Fitting an antibody Fv to a helical patch on a DnaD domain protein

This site asks a binder to do two kinds of chemistry at once: cover exposed hydrophobic side chains, and satisfy the amides, lysines and glutamate lying beside them. The target is a bacterial DnaD domain protein, and the binder is an antibody Fv. All structures and changes in binding below come from computation, not from measurement.

Target sequence: MSHIFKYISNNLEMIQSPIKVQQLEYILNDFKDNKLDIVTVATDYCKENNKGINYLIKVLENWNKEGVDTKDK

Starting design: VH: EVQLVESGPSLVKPSQTLSLTCSVTGDSITNNAWNWIRKFPGNKLEFMGYIFYDGSTFYKPSLKSRISITRDTSKNQYFLQLNSVTAEDTATYYCARTDVTLLDKLNSFDYWGQGTSVTVSS VL: DIQMTQTTSSLSASLGDGITISCRASQDIYNGLNWYQQKPDGTVKLLIYYASNLHSGVPSRFSGSGSGTDYSLTISNLEQEDIATYFCQQGFDDPATFGGGTKLEIK

Predicted starting complex, target first:
């Protein structure tokens, strides 16, 4: 989990809100052993498209609902 | 049932510090998140900040230089301090809970106090 | 900050009517929209969270709808106890921000 948040802060932004951290942890706990791969893809997409942490959270939430494991979208 | 009750002075002089207390029953402030929200004359609501169950805080950026939210877990109370007040800080101040155990409720305020009116005047 | 607009500042309706209160966000908020009721005595209650979910204990005559930037609260079969001011609030981006309120009066 700490590697995931470190990747986000290094490539996108530092999460300032404890509630946003909690929200992200809830979403990520439903992804099994491929969490870092999924977060890497989603974070890179947000960076490339000038999207922030709220959009990242929404993307990951949608991927969790759709059962996405490793592919983008 | 979760209940929140605001208390503190109703009149504060400009340049002083506004200090308010929220007393909580029906939940521990070591759970969930605990907010301060104010309503200006004219029905304009403003989120101010919160203290999270682990004691960490988040403040609205425009208030960050003058706001402090703290707690006393032994009394189940949390506090607002707003420094250097002006007449623009005249408002009704509310404490409110955020339920952080449910993903869809993380960004809502499910229980509110009745509010306490504060006037900043010479 | 995301601006929330409730263009109707007051409404008047009769008991038993249905009404719709509108709320617009300055950008997409991805259903991160909540509705609150403030009664004349100052009491505030959560009605709807995440655009359409009914909070516990809220009568089913309240419903929320919308997506993107446009959201609505619908109250059917108006009762005397529904006299209140209604606020929308976005919880998508920090800080949370509120609409200006819509005051409901019952003739």
């Amino acid at each position: 989990m700490s590697h995931i948040f470190k990747y986000i802060s290094n490539n996108l932004e530092m999460i300032q809100s404890p509630i946003k951290v909690q929200q992200l942890e809830y979403i990520l706990n439903d992804f099994k052993d491929n969490k870092l791969d999924i977060v890497t893809v989603a974070t890179d997409y947000c960076k490339e498209n000038n999207k922030g942490i709220n959009y990242l959270i929404k993307v990951l939430e949608n991927w969790n609902k759709e059962g996405v494991d490793t592919k983008d979208k | 049932e979760v209940q929140l009750v605001e208390s503190g002075p109703s009149l504060v002089k400009p340049s002083q510090t506004l200090s308010l207390t929220c007393s909580v029953t029906g939940d521990s402030i070591t759970n969930n998140a605990w907010n301060w929200i104010r309503k200006f004359p004219g029905n304009k609501l403003e989120f101010m900040g919160y203290i999270f169950y682990d004691g960490s805080t988040f403040y609205k950026p425009s208030l960050k230089s003058r706001i402090s939210i703290t707690r006393d877990t032994s009394k189940n109370q949390y506090f607002l301090q707003l420094n250097s007040v002006t007449a623009e800080d005249t408002a009704t101040y509310y404490c409110a809970r955020t339920d952080v155990t449910l993903l869809d409720k993380l960004n809502s305020f499910d229980y509110w106090g009745q509010g306490t009116s504060v006037t900043v005047s010479s | 900050d995301i601006q929330m607009t409730q263009t109707t500042s007051s409404l008047s309706a009769s008991l038993g009517d249905g009404i719709t209160i509108s709320c617009r966000a300055s950008q997409d908020i991805y259903n991160g929209l909540n509705w609150y009721q403030q009664k004349p005595d100052g009491t505030v209650k959560l009605l709807i969270y995440y655009a359409s979910n009914l909070h516990s204990g809220v009568p089913s005559r309240f419903s929320g709808s919308g997506s993107g930037t446009d959201y609505s609260l619908t109250i059917s079969n108006l009762e005397q106890e529904d006299i209140a001011t209604y606020f929308c609030q976005q919880g998508f981006d920090d800080p949370a921000t509120f609409g200006g309120g819509t005051k409901l009066e019952i003739k």

Heavy and light chain residues carry the prefixes H: and L: and are numbered sequentially along each chain. Residues without a prefix belong to the target. At the start, the heavy chain surrounds P18 and I19 and reaches along the helix to Q22, Q23, Y26 and I27, while the light chain meets K20, N54, Y55 and K58. Each step is made on the best design so far, called the working design, and compared with it.

The first step, L:D93S in CDR-L3, is predicted to destabilize the complex severely. The aspartate packs against N54 and hydrogen-bonds to it, whereas the serine variant has no reliable pose. The starting design may depend on that contact, but there is no trustworthy structure to confirm it. The substitution is dropped.

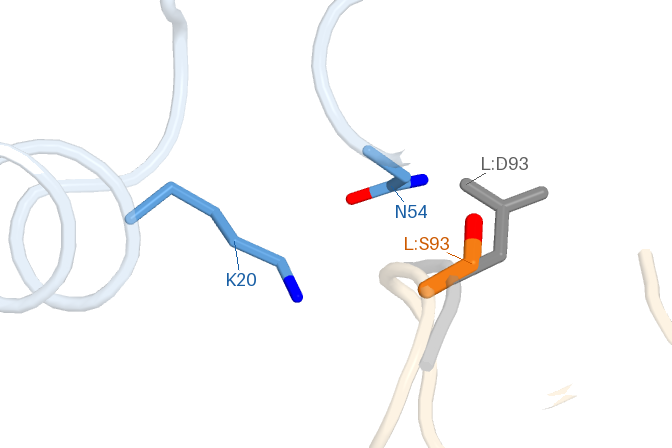
L:D93S laid onto the earlier pose near K20 and N54, with the old side chain gray, the new one orange and target residues blue. In every panel, a dashed line is a polar contact in that particular model; a bond that most other predictions lack is treated as absent in the text.

With H:Y50S + H:L103I, computed binding falls steeply. H:Y50 in CDR-H2 covers P18 and I19 and hydrogen-bonds to S17 and the I19 backbone, while H:L103 in CDR-H3 rests on Q23 and I27. The variant cannot be placed with confidence. Serine is probably too small to do the tyrosine's work, though the two effects cannot be separated. Neither substitution is kept.

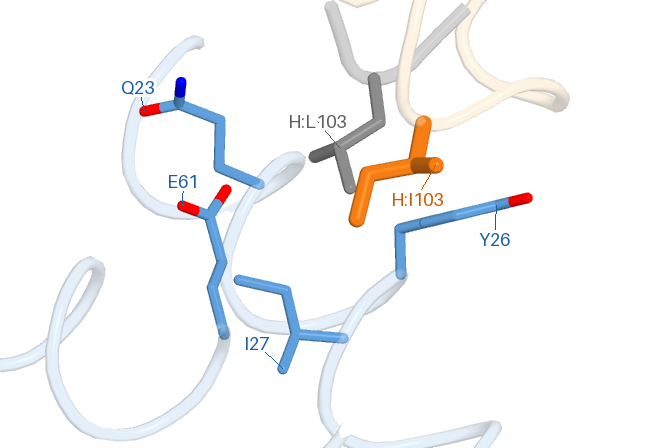
H:L103I beside Q23, Y26, I27 and E61.

L:I29V leaves computed binding essentially unchanged. Neither side chain at this CDR-L1 position makes lasting contact with the target, so removing one carbon appears to matter little. The working design is still the starting one.

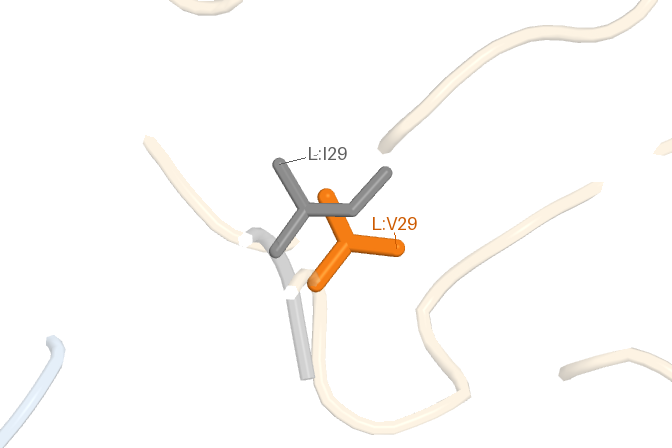
L:I29V, with no target residue close enough to draw.

Next comes L:I29V + L:G32D, and the modelled interface improves. L:V29 again stays clear of the target, but where glycine offered no contact, L:D32 in CDR-L1 forms a salt bridge with K58. Nearby, H:N107 and the L:G91 backbone gain hydrogen bonds to K20, and H:L106 reaches I19, while L:D93 loses its packing on N54. Since the valine alone was neutral, the gain probably comes from giving the lysine a negative partner. Both substitutions enter the working design.

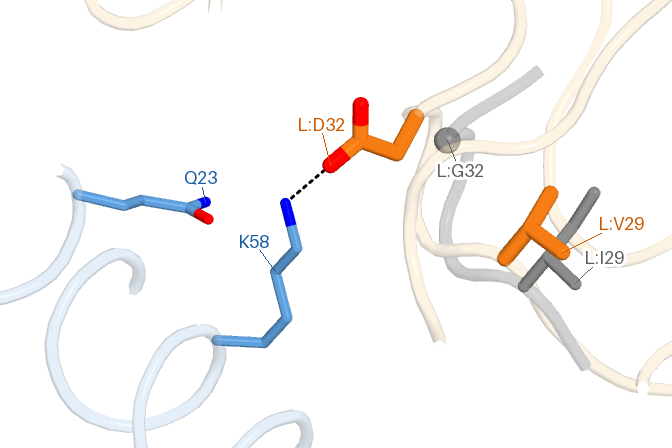
L:G32D and L:I29V, shown with Q23 and K58.

L:D93S, tried on this new background, is predicted to stabilize the complex. Serine hydrogen-bonds to N54 just as aspartate did, H:V100 picks up I19, and H:L103 loses contact with Y26. These small shifts do not explain the gain. The contrast with the first step does suggest that, with L:D32 holding K58, the light chain no longer relies on L:D93. The serine is carried forward.

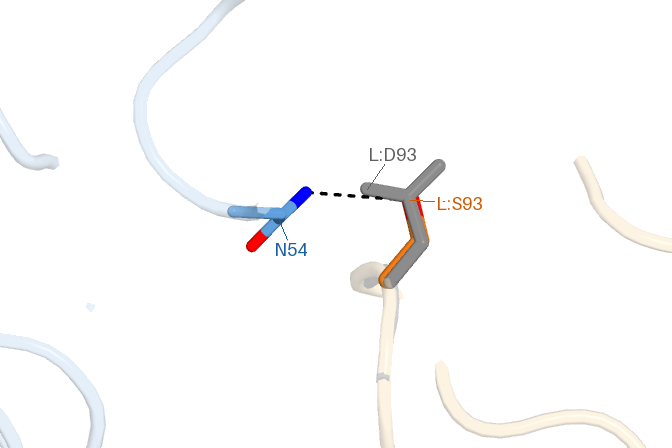
L:D93S next to N54.

H:L103F + L:Y30H + L:G91L + L:F92Y underperforms badly in silico. The set disturbs H:L103 on Q23 and I27, L:Y30 on Y55 and K58, and L:F92 on N54 and K58. It also alters both CDR-L3 residues whose backbones hydrogen-bond to K20. No credible pose emerges. Leucine in place of glycine could crowd the lysine, but blame cannot be assigned, and all four are discarded.

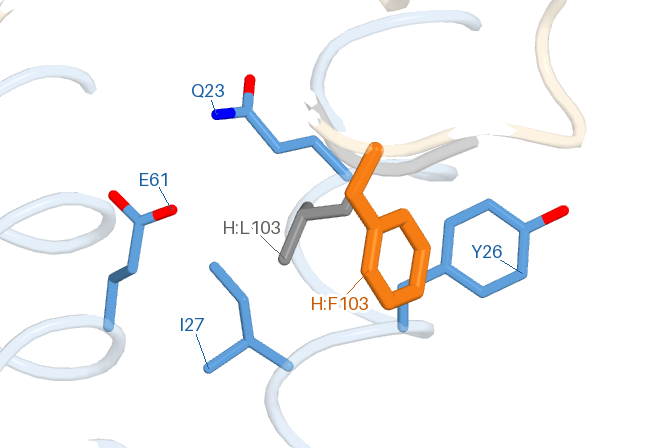
H:L103F laid onto the earlier pose, with Q23, Y26, I27 and E61.

H:L102Q makes no appreciable difference in silico. This CDR-H3 position has no stable target contact as either leucine or glutamine, which probably explains its indifference to polarity. The leucine stays.

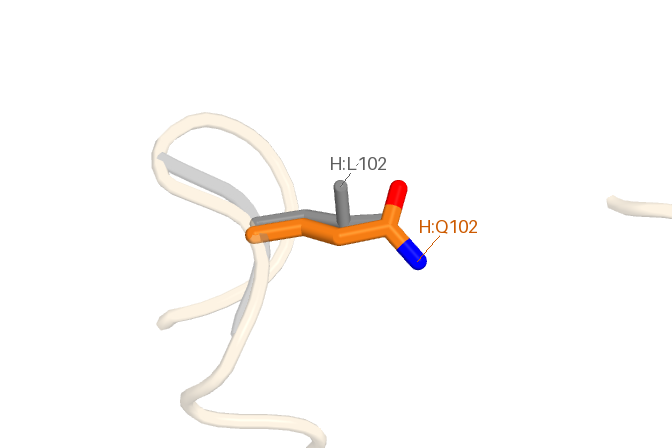
H:L102Q, with no target residue within drawing range.

For H:Y53K + H:L103P + L:Y50R + L:G91S, computed binding goes up. In CDR-L2, L:Y50 had been hydrogen-bonding to E61, and arginine turns this into a salt bridge, at the price of lying near the positive K58. H:K53 in CDR-H2 preserves the tyrosine's hydrogen bond to Q22, and L:S91 preserves the backbone bond to K20. H:P103 trades Q23 and I27 for the ring of Y26.

An unfavorable approach of H:D104 to E61 also disappears, as do the hydrogen bonds from H:N107 to K20 and from L:S93 to N54. Better charge matching around E61 is a plausible explanation, but no single substitution can be credited. All four join the working design.

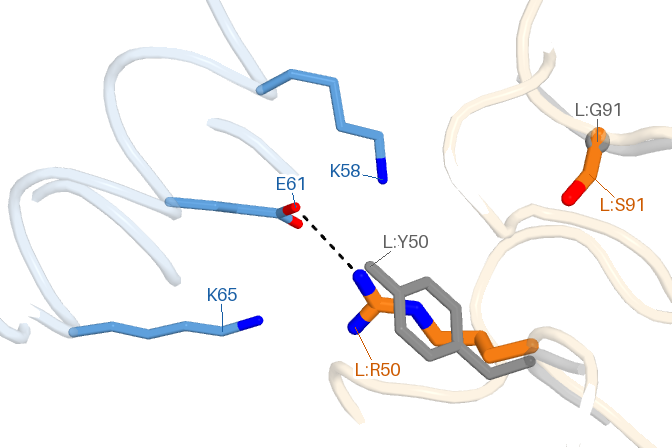
L:Y50R and L:G91S, shown with K58, E61 and K65.

The step H:Y50W + H:F58L makes the modelled interface deteriorate sharply. Tryptophan still covers P18 and I19 but lacks the hydroxyl, and the hydrogen bonds to S17 and the I19 backbone vanish. H:L58 in CDR-H2 only grazes S17, which the phenylalanine lay against. H:A33 and H:T98 also lose I19, and H:K53 loses Q22, suggesting that the larger ring pries the heavy chain away. The pair is rejected.

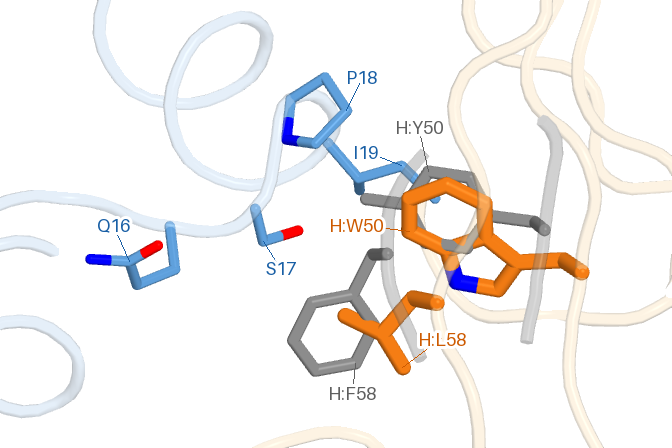
H:Y50W and H:F58L beside Q16, S17, P18 and I19.

H:L102I is predicted to be neutral. Like leucine and glutamine, isoleucine does not engage the target here. The hydrogen bond from L:S93 to N54 returns without evident benefit, and the working design stands.

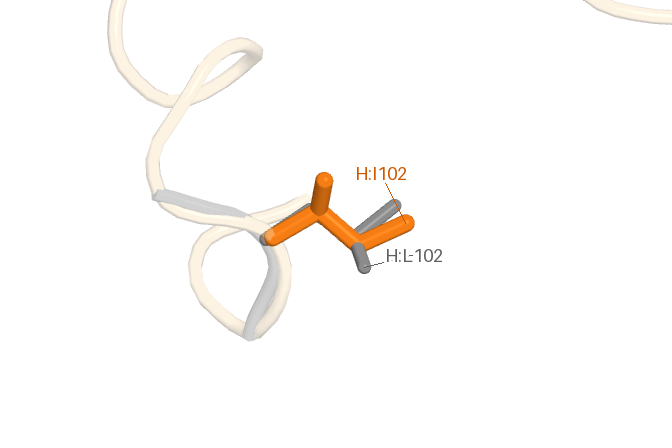
H:L102I, with no target residue near enough to show.

Reverting with L:S93D leaves computed binding about level. The serine now only brushes N54, whereas aspartate hydrogen-bonds to it and the L:F92 backbone adds another bond. The preference at this position evidently depends on the surrounding sequence, and extra bonds to N54 need not pay. Serine remains.

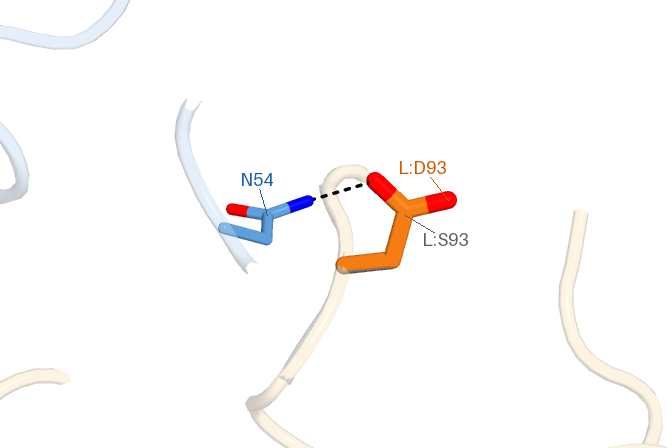
L:S93D next to N54.

H:A33L + H:P103Y + L:D32E + L:R50E is predicted to destabilize the complex greatly. Locally, some contacts look attractive: H:Y103 extends from Y26 to Q23, I27 and E61, hydrogen-bonding to the glutamate, and H:L33 in CDR-H1 still touches I19. However, L:E50 gives up the salt bridge with E61, and the longer L:E32 keeps K58 but approaches E61's negative charge. The pose shifts, H:F52 and H:T98 lose I19, and H:K53 loses Q22. Charge mismatch and crowding around I19 may both contribute. None is retained.

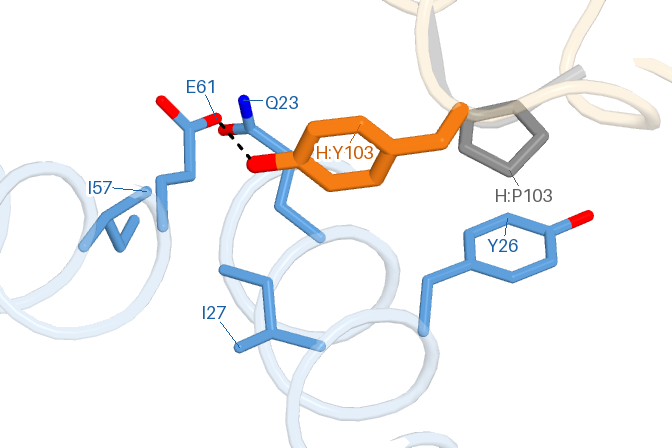
H:P103Y among Q23, Y26, I27, I57 and E61.

H:F58L alone neither outperforms nor underperforms in silico. Leucine lies against S17 as phenylalanine does, so an aromatic ring seems unnecessary here. This points to H:Y50W as the main liability when the two were paired. The working design keeps H:F58.

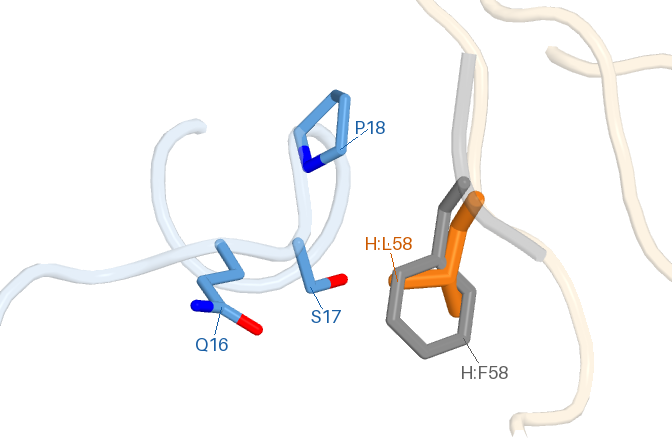
H:F58L beside Q16, S17 and P18.

With H:T101L, computed binding holds steady. Both side chains merely skim Y26 from CDR-H3, so the added hydrophobic bulk apparently finds little to cover. The bond from L:S93 to N54 reappears, again with no clear benefit, and the substitution is not adopted.

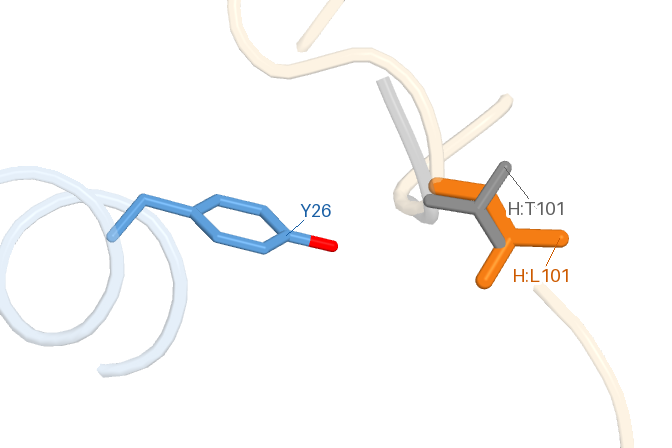
H:T101L near Y26.

H:Y50F + H:T57E + L:D32E + L:D94E sends computed binding far down. The Fv adopts a different pose, in which H:F50 lacks both of the tyrosine's hydrogen bonds and leaves I19 to lie on Q16, S17, P18 and V21. H:E57 loses the threonine's faint contact with P18, and L:E32 no longer pairs with K58. L:E94, marginal as an aspartate, gains a salt bridge with K20 and hydrogen bonds to the Q16 and S17 backbone. These apparently cannot replace the two lost anchors, although no individual effect is isolated. The set is dropped.

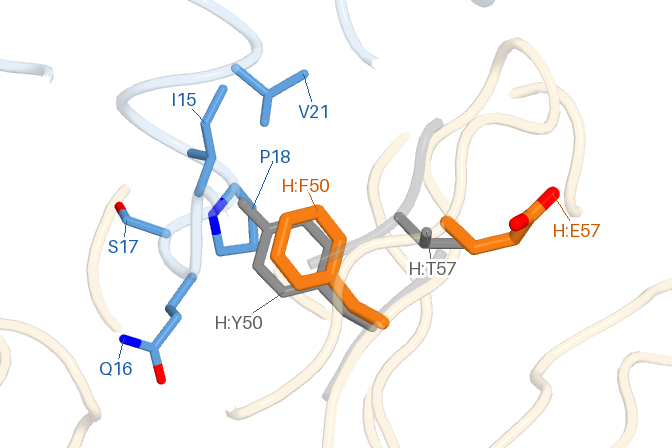
H:Y50F and H:T57E, with the old binder laid onto the new pose, near I15, Q16, S17, P18 and V21.

The best design overall therefore carries H:Y53K + H:L103P + L:I29V + L:G32D + L:Y50R + L:G91S + L:D93S. It far outperforms the start in silico, though its modelled interface is only moderately confident.

Final design: VH: EVQLVESGPSLVKPSQTLSLTCSVTGDSITNNAWNWIRKFPGNKLEFMGYIFKDGSTFYKPSLKSRISITRDTSKNQYFLQLNSVTAEDTATYYCARTDVTLPDKLNSFDYWGQGTSVTVSS VL: DIQMTQTTSSLSASLGDGITISCRASQDVYNDLNWYQQKPDGTVKLLIYRASNLHSGVPSRFSGSGSGTDYSLTISNLEQEDIATYFCQQSFSDPATFGGGTKLEIK

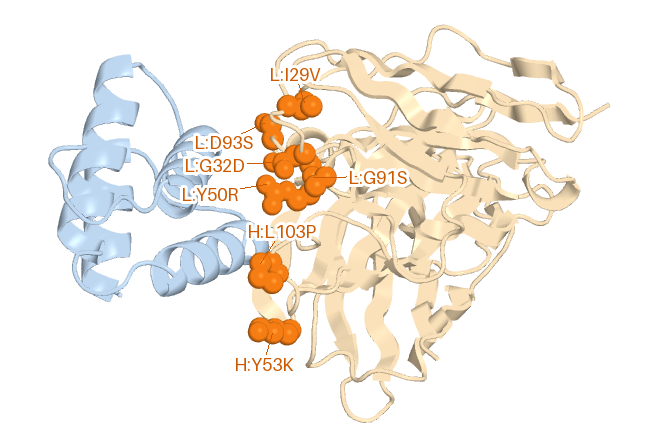
The whole final complex, with the target pale blue, the binder pale orange and side chains that differ from the start as orange spheres.

For this target, the predictions favor a close hydrophobic fit around P18 and I19, built from H:A33, H:Y50, H:F52, H:T98 and H:V100. Tyrosine suits H:50 because it both packs and hydrogen-bonds, and every variant replacing it fared much worse, although always alongside other substitutions. Farther along the helix, the favored arrangement has hydrogen-bonding side chains at H:53 and H:107 for Q22 and Q23, with nonpolar H:P103 and H:L106 against Y26.

On the light chain, the predictions favor complementary charges, with aspartate at L:32 for K58 and, less certainly, arginine at L:50 for E61. Aromatic L:Y30 and L:F92 cover Y55, N54 and K58, while the backbone of L:F92 and a small residue at L:91 hold K20. H:58, H:101, H:102 and L:29 tolerate the changes tried, and the choice at L:93 depends on context. The things to avoid, judging from combined substitutions, are extra bulk around I19 or at L:91, acidic side chains near E61, and new contacts that come at the cost of the established pose.